Student: The target is a Xanthomonadales transcriptional regulator with an XRE-family HTH domain.

Target sequence, possibly one domain of the protein: MDPSVASPRVNQYERGKHTPDSSTLGKLGQVLNVPIAYFYAEDEDLALVIVAFHRSSAAARRRLIATLPKI

Starting minibinder: NSARQRARIGKRLVKMAKENIPDDLSDKETLESLIKQFSEIVSVFEEDPDDEDSRSFAELFKGYISRLEEALKALN

A model of the two together, with the target as the first chain:
Amino acid sequence: MDPSVASPRVNQYERGKHTPDSSTLGKLGQVLNVPIAYFYAEDEDLALVIVAFHRSSAAARRRLIATLPKI
Amino acid sequence: NSARQRARIGKRLVKMAKENIPDDLSDKETLESLIKQFSEIVSVFEEDPDDEDSRSFAELFKGYISRLEEALKALN
Repeated sequence: MDPSVASPRVNQYERGKHTPDSSTLGKLGQVLNVPIAYFYAEDEDLALVIVAFHRSSAAARRRLIATLPKI
Repeated sequence: NSARQRARIGKRLVKMAKENIPDDLSDKETLESLIKQFSEIVSVFEEDPDDEDSRSFAELFKGYISRLEEALKALN
């Protein structure tokens, strides 16, 4: 369900409210089986890669790494 | 901006939580586990009740819990 909830100031918040701290995001990540880096990634494709890698078997991870350009 | 970052964090929580909901809601143990998981998420958002986004996400996840509880009830 994607409710059409028009929260009046969702994207215009200027009051300096805190994001949840890293400890809180860590707890949420453990509940959802995502690493904390997922929440901070600015690029949506990167966020997807982060979760996919985190949830992959060791064999699948090594296979992916072998295909990446050397750094 | 921090407001854009908070919106991103919230949207990612919702997307990821919804991906945990299986298409087949016929397994009682799975439903009970999801209700517990989503209740923990509500508790986290309720720690910051002054934040409008946190309140909105807590309400959204309570709605998901209600639907899961209805599905669990239908199995009994």

Tutor: All structures and binding changes here are computed predictions, unconfirmed by measurement.

Student: Is A3F in the binder likely to hurt the interaction?

Tutor: No, predicted binding stays about the same, so the starting design remains the baseline. Neither alanine nor phenylalanine at this helix 1 position makes steady contact with the target, so the ring seems to have nothing to grip.

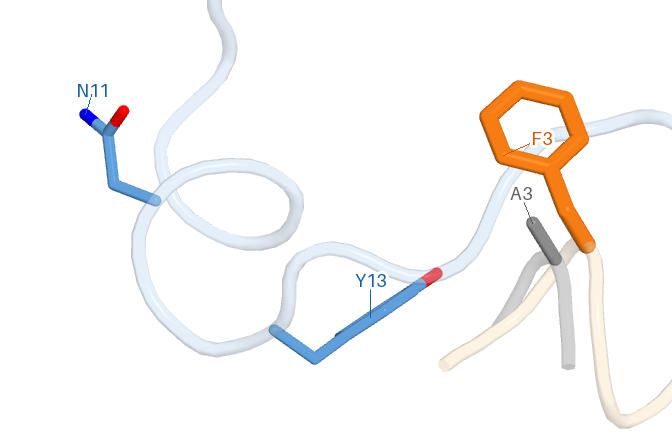
A3F beside target N11 and Y13, with the old side chain gray, the new one orange and target residues blue. The close-ups each come from a single predicted structure, whose polar contacts are dashed; the discussion ignores those that don't recur across predictions.

Student: Can I order I9F/R12S/A17V without worrying about losing binding?

Tutor: No, predicted binding drops sharply. In the baseline's helix 1, I9 nestles against target T19, L25 and F39, while A17 grazes target L32. Binder R12 hydrogen-bonds to the backbone of target Y38 and A41 and forms a salt bridge with E44. The variant cannot be placed reliably on the target. Crowding by phenylalanine and loss of arginine's reach are plausible causes, but neither is isolated.

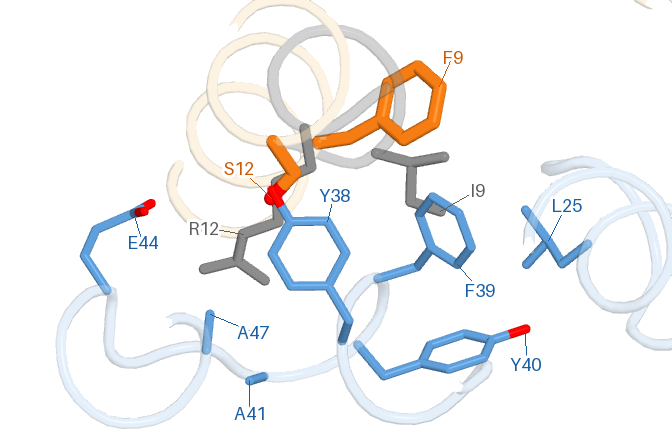
R12S and I9F laid onto the earlier pose, with target L25, Y38, F39 and E44.

Student: Would you keep the R8L/E52K variant or drop it?

Tutor: Keep it; predicted binding improves, and it becomes the baseline. In helix 1, R8 rested against target E42, whereas leucine also covers Y40 and A41. In helix 3, K52 loses the backbone hydrogen bond E52 made to target Y13. The binder shifts, and its R4 gains a salt bridge with target E42. Broader nonpolar packing may help, though the two substitutions cannot be separated.

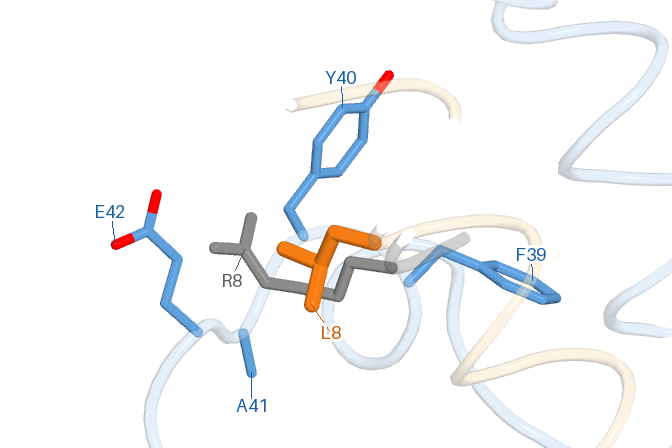
R8L with target Y40, A41 and E42.

Student: Would E40K/F45L strengthen how the binder grips the target?

Tutor: No, it weakens the predicted grip. Both sit in helix 2. Position 40 still touches target V31, and L45 touches target P20 as well as the L28 that F45 met. However, the binder moves, bringing its D51 near target D21. Repulsion between those acids could contribute, as could losing the aromatic ring.

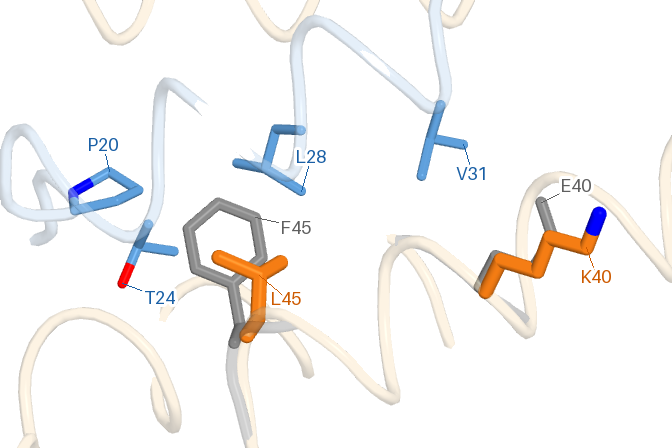
F45L and E40K with target P20, T24, L28 and V31, the old binder laid onto the new pose.

Student: Hypothetically, would E47Y make this binder worse or better?

Tutor: Much worse, by prediction. E47 in helix 2 forms a salt bridge with target K27, while tyrosine finds no lasting contact. As the only substitution, it suggests this charge pair matters and a neutral ring cannot stand in for the acid.

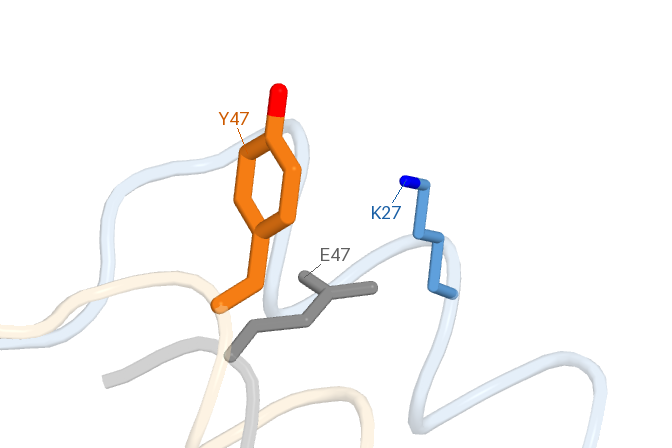
E47Y with target K27.

Student: Is the Q5L variant a weaker or stronger partner for the target?

Tutor: Stronger in the predictions, so Q5L joins the baseline. Glutamine in helix 1 lay against target T19 and Y40 and hydrogen-bonded to T19. Leucine keeps both neighbors without the bond. It probably suits the threonine methyl and tyrosine ring, and costs less to remove from water than an amide.

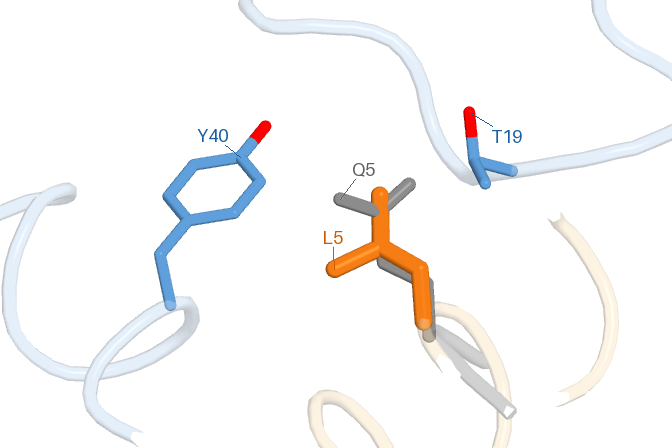
Q5L with target T19 and Y40.

Student: Is D51S likely to hurt the interaction?

Tutor: Yes, it is predicted to hurt. This loop residue goes from brushing target K17 to brushing G16, and binder I9 loses its contact with target P20. Such marginal changes do not clearly explain the decline.

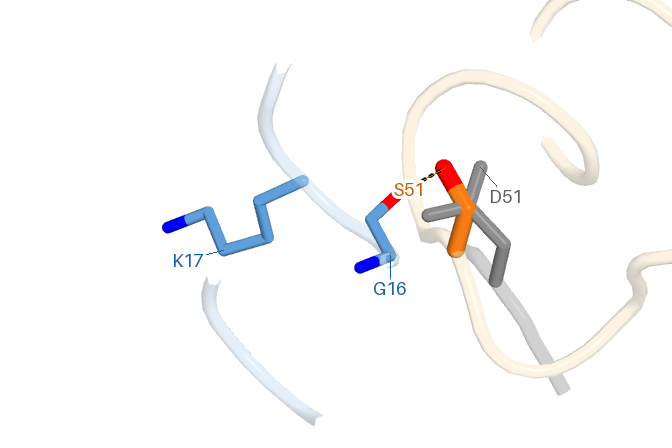
D51S with target G16 and K17.

Student: Can I order R12H without losing binding?

Tutor: No, binding is expected to drop. Histidine in helix 1 still lies against target Y38 and F39 and bonds to the target backbone, but arginine's salt bridge with target E44 and contact with A47 disappear. Binder Q37 and I41 also lose packing against target V31 and L28, respectively. In this setting, a shorter, mostly neutral side chain may leave the target's acid short of a partner.

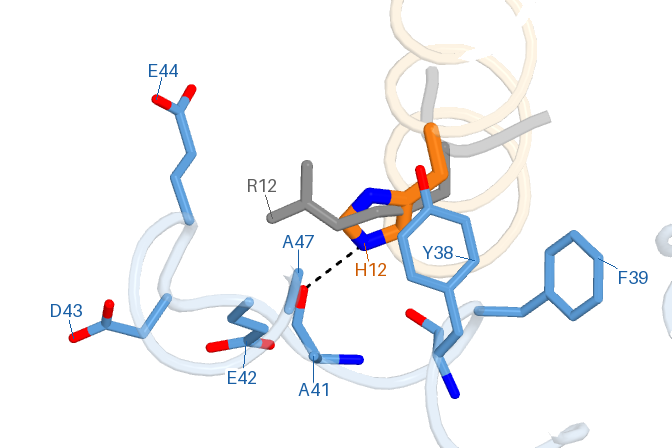
R12H with target Y38, F39, E44 and A47.

Student: Would you keep or drop R12H/D27R/D51S?

Tutor: Keep it; computed binding improves, and all three enter the baseline, although two were setbacks alone. H12 makes the same contacts as in the single variant, but binder K15 now pairs with target E44, perhaps covering for the missing arginine. Binder S51 and N20 gain hydrogen bonds to the backbone of target K17 and L32, respectively, and binder L13 gains packing against target L28.

Position 27, in helix 2, has no stable target contact before or after, so contacts do not explain its role. The other two substitutions never appear as a pair without it, so the credit belongs to the combination.

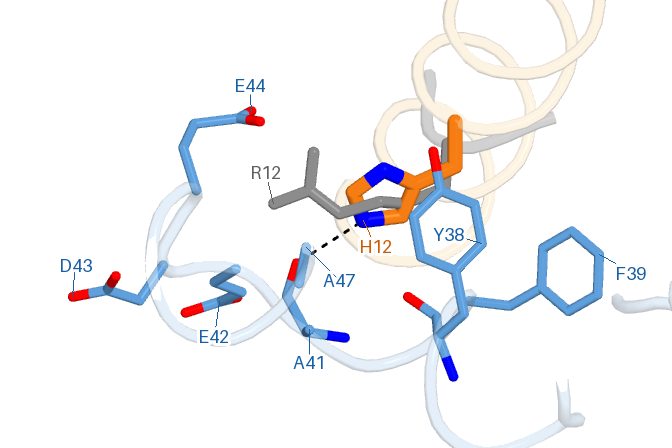
R12H with target Y38, F39, A41 and E44.

Student: Would Q37F/F45M/D50T strengthen the grip?

Tutor: No, the modelled grip is far weaker, with no dependable bound arrangement. In the baseline, F45 in helix 2 sits against target P20, T24 and L28, whereas binder Q37 and loop residue D50 only skim target L32 and G16. Flexible methionine may fill that patch less well than a flat ring, but either other substitution could be responsible.

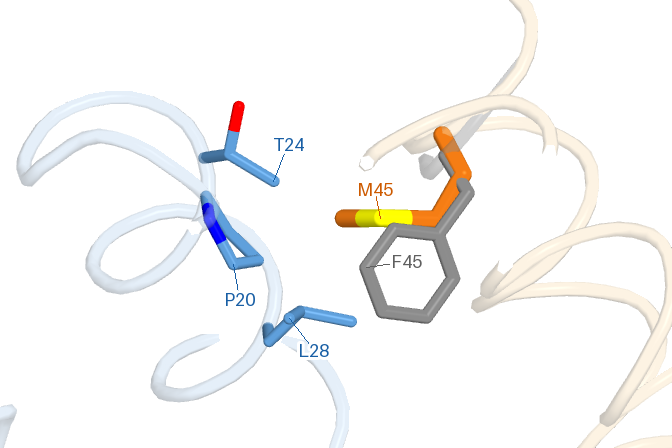
F45M laid onto the earlier pose, with target P20, T24 and L28.

Student: Hypothetically, would L8E/E40D/S51N make binding worse or better?

Tutor: Worse, according to the prediction. E8 retains only target E42 from leucine's patch, giving up Y40 and A41, and binder K11 loses its salt bridge with target E44. Binder D40 still meets target V31, while N51 bonds to the backbone of target T19 instead of K17. An acid replacing leucine beside an acidic stretch is a reasonable suspect, though unproven.

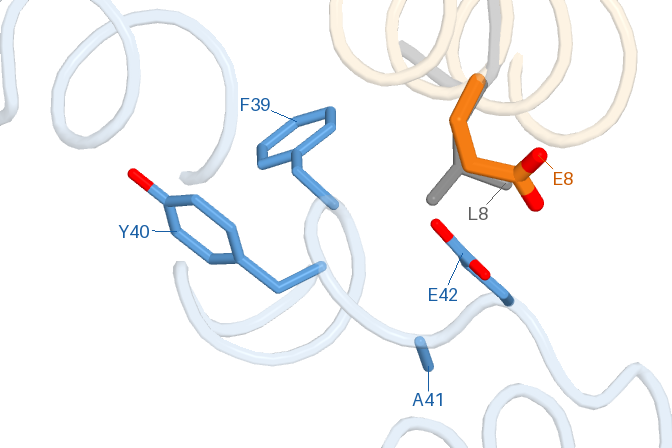
L8E with target Y40, A41 and E42.

Student: Is the K11R variant a weaker or stronger partner?

Tutor: Far weaker, as modelled. K11 in helix 1 forms a salt bridge with target E44, while arginine only grazes E42 and E44. The charge is unchanged, so the longer side chain and its broad tip may have an unsuitable geometry for that pairing.

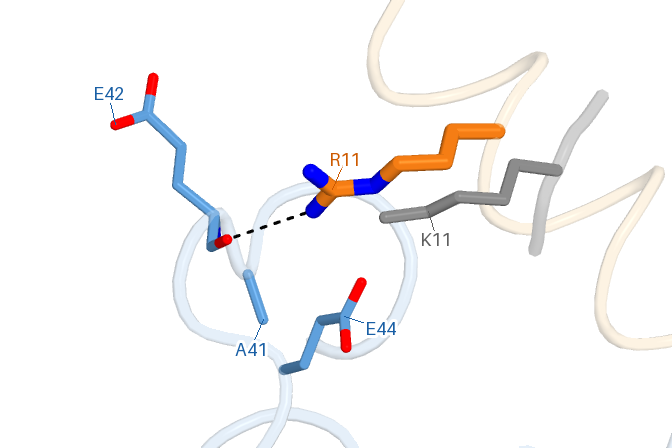
K11R with target A41, E42 and E44.

Student: Is K15E likely to hurt the interaction?

Tutor: Yes, the predicted loss is large. K15, one turn along helix 1 from K11, also pairs with target E44. Glutamate loses that bridge and scarcely reaches target Y38. Reversing the charge probably turns an attraction to this acidic region into repulsion.

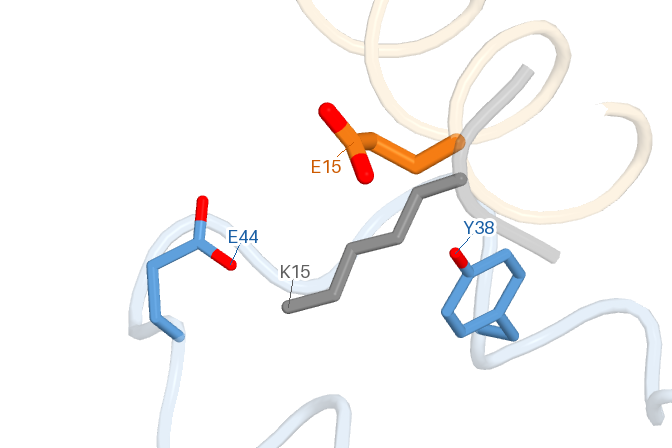
K15E with target Y38 and E44.

Student: Can I order D50N without worrying about binding?

Tutor: Yes, predicted binding holds about steady, though the baseline keeps D50. The loop aspartate only brushes target G16, and asparagine has no regular partner. Hydrogen bonds from binder D48 to target T24, and between the backbones of binder K52 and target K17, disappear, suggesting they are dispensable here.

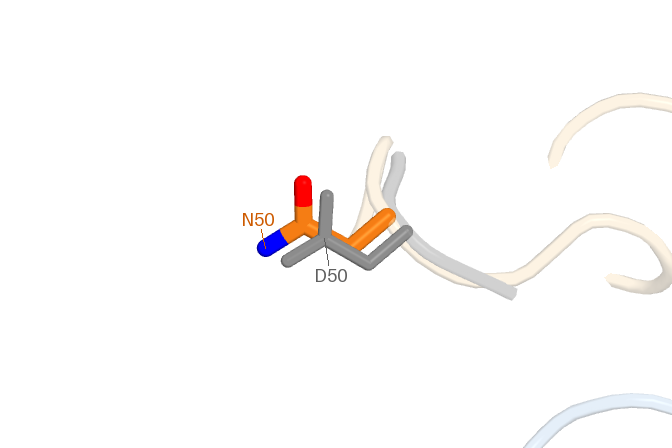
D50N, with no target residue close enough to be drawn.

Student: Would you keep the R6T/L8F variant or drop it?

Tutor: Drop it; predicted binding suffers badly. In helix 1, R6 had no steady contact and threonine just reaches target T19. F8 keeps target A41 and E42 but loses Y40. The binder shifts, and its K52 loses the backbone bond to target K17. The ring may be too bulky for leucine's place, although R6T could also contribute.

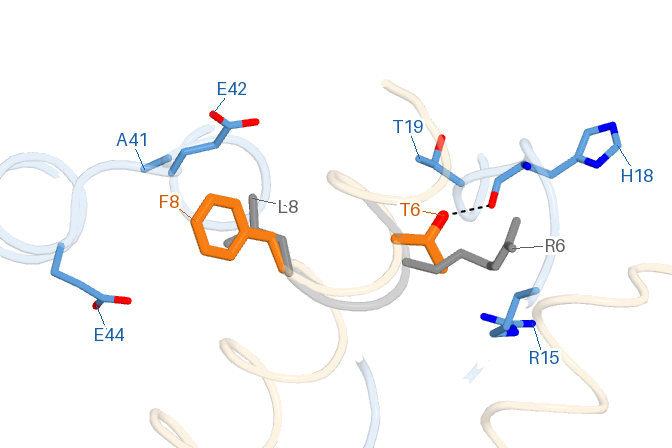
L8F and R6T with target T19, A41 and E42, the old binder laid onto the new pose.

Student: Would H12R/N20D strengthen the grip?

Tutor: No, the computed grip weakens greatly, despite new salt bridges from binder R12 to target E44 and from binder D20 to target R55. Helix 1 gives up N20's hydrogen bond to the backbone of target L32, the bond from position 12's own backbone to target Y38, and I9's packing against target F39. Aspartate lacks asparagine's hydrogen-bond donor, and arginine may add little where lysines already serve, but neither explanation is isolated.

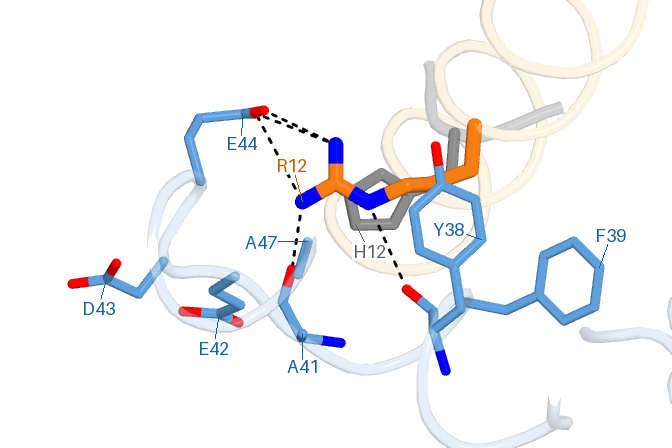
H12R with target Y38, F39, A41 and E44.

Student: Which design is best overall?

Tutor: The one carrying Q5L/R8L/R12H/D27R/D51S/E52K. It is predicted to bind far better than the start, with a confidently modelled interface.

Its sequence: NSARLRALIGKHLVKMAKENIPDDLSRKETLESLIKQFSEIVSVFEEDPDSKDSRSFAELFKGYISRLEEALKALN

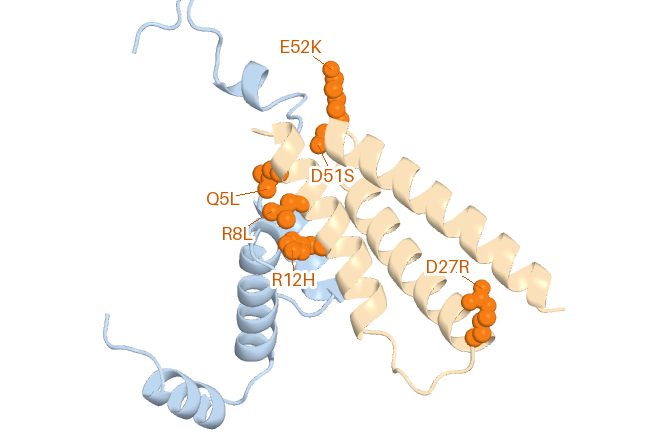
The final complex, with the target pale blue, the binder pale orange and side chains that differ from the start as orange spheres.

Student: What does this target want from a binder?

Tutor: The predictions favor a nonpolar face along helix 1. Leucines at 5 and 8 cover the target around Y40, binder I9 and L13 meet target F39, and binder M16 meets target L32, V34, Y38 and V51. From helix 2, I41, V44 and F45 gather around target L28. Of these, only position 5 is varied alone, so the others rest on contacts or combined substitutions.

Around that face, they favor complementary charges: lysines at 11 and 15 for target E44, glutamate at 47 for target K27 and, judging from contacts alone, arginine at 4 for target E42. Binder H12, N20 and S51 supply hydrogen bonds to the target backbone, though H12 and S51 are favored only as a set with R27.

The predictions argue against removing or reversing those charges, and even against arginine at 11. More tentatively, they disfavor an acid at 8 or 20, phenylalanine at 8 or 9, and replacing the ring at 45. An added salt bridge need not improve predicted binding when packing and backbone bonds are lost along with it.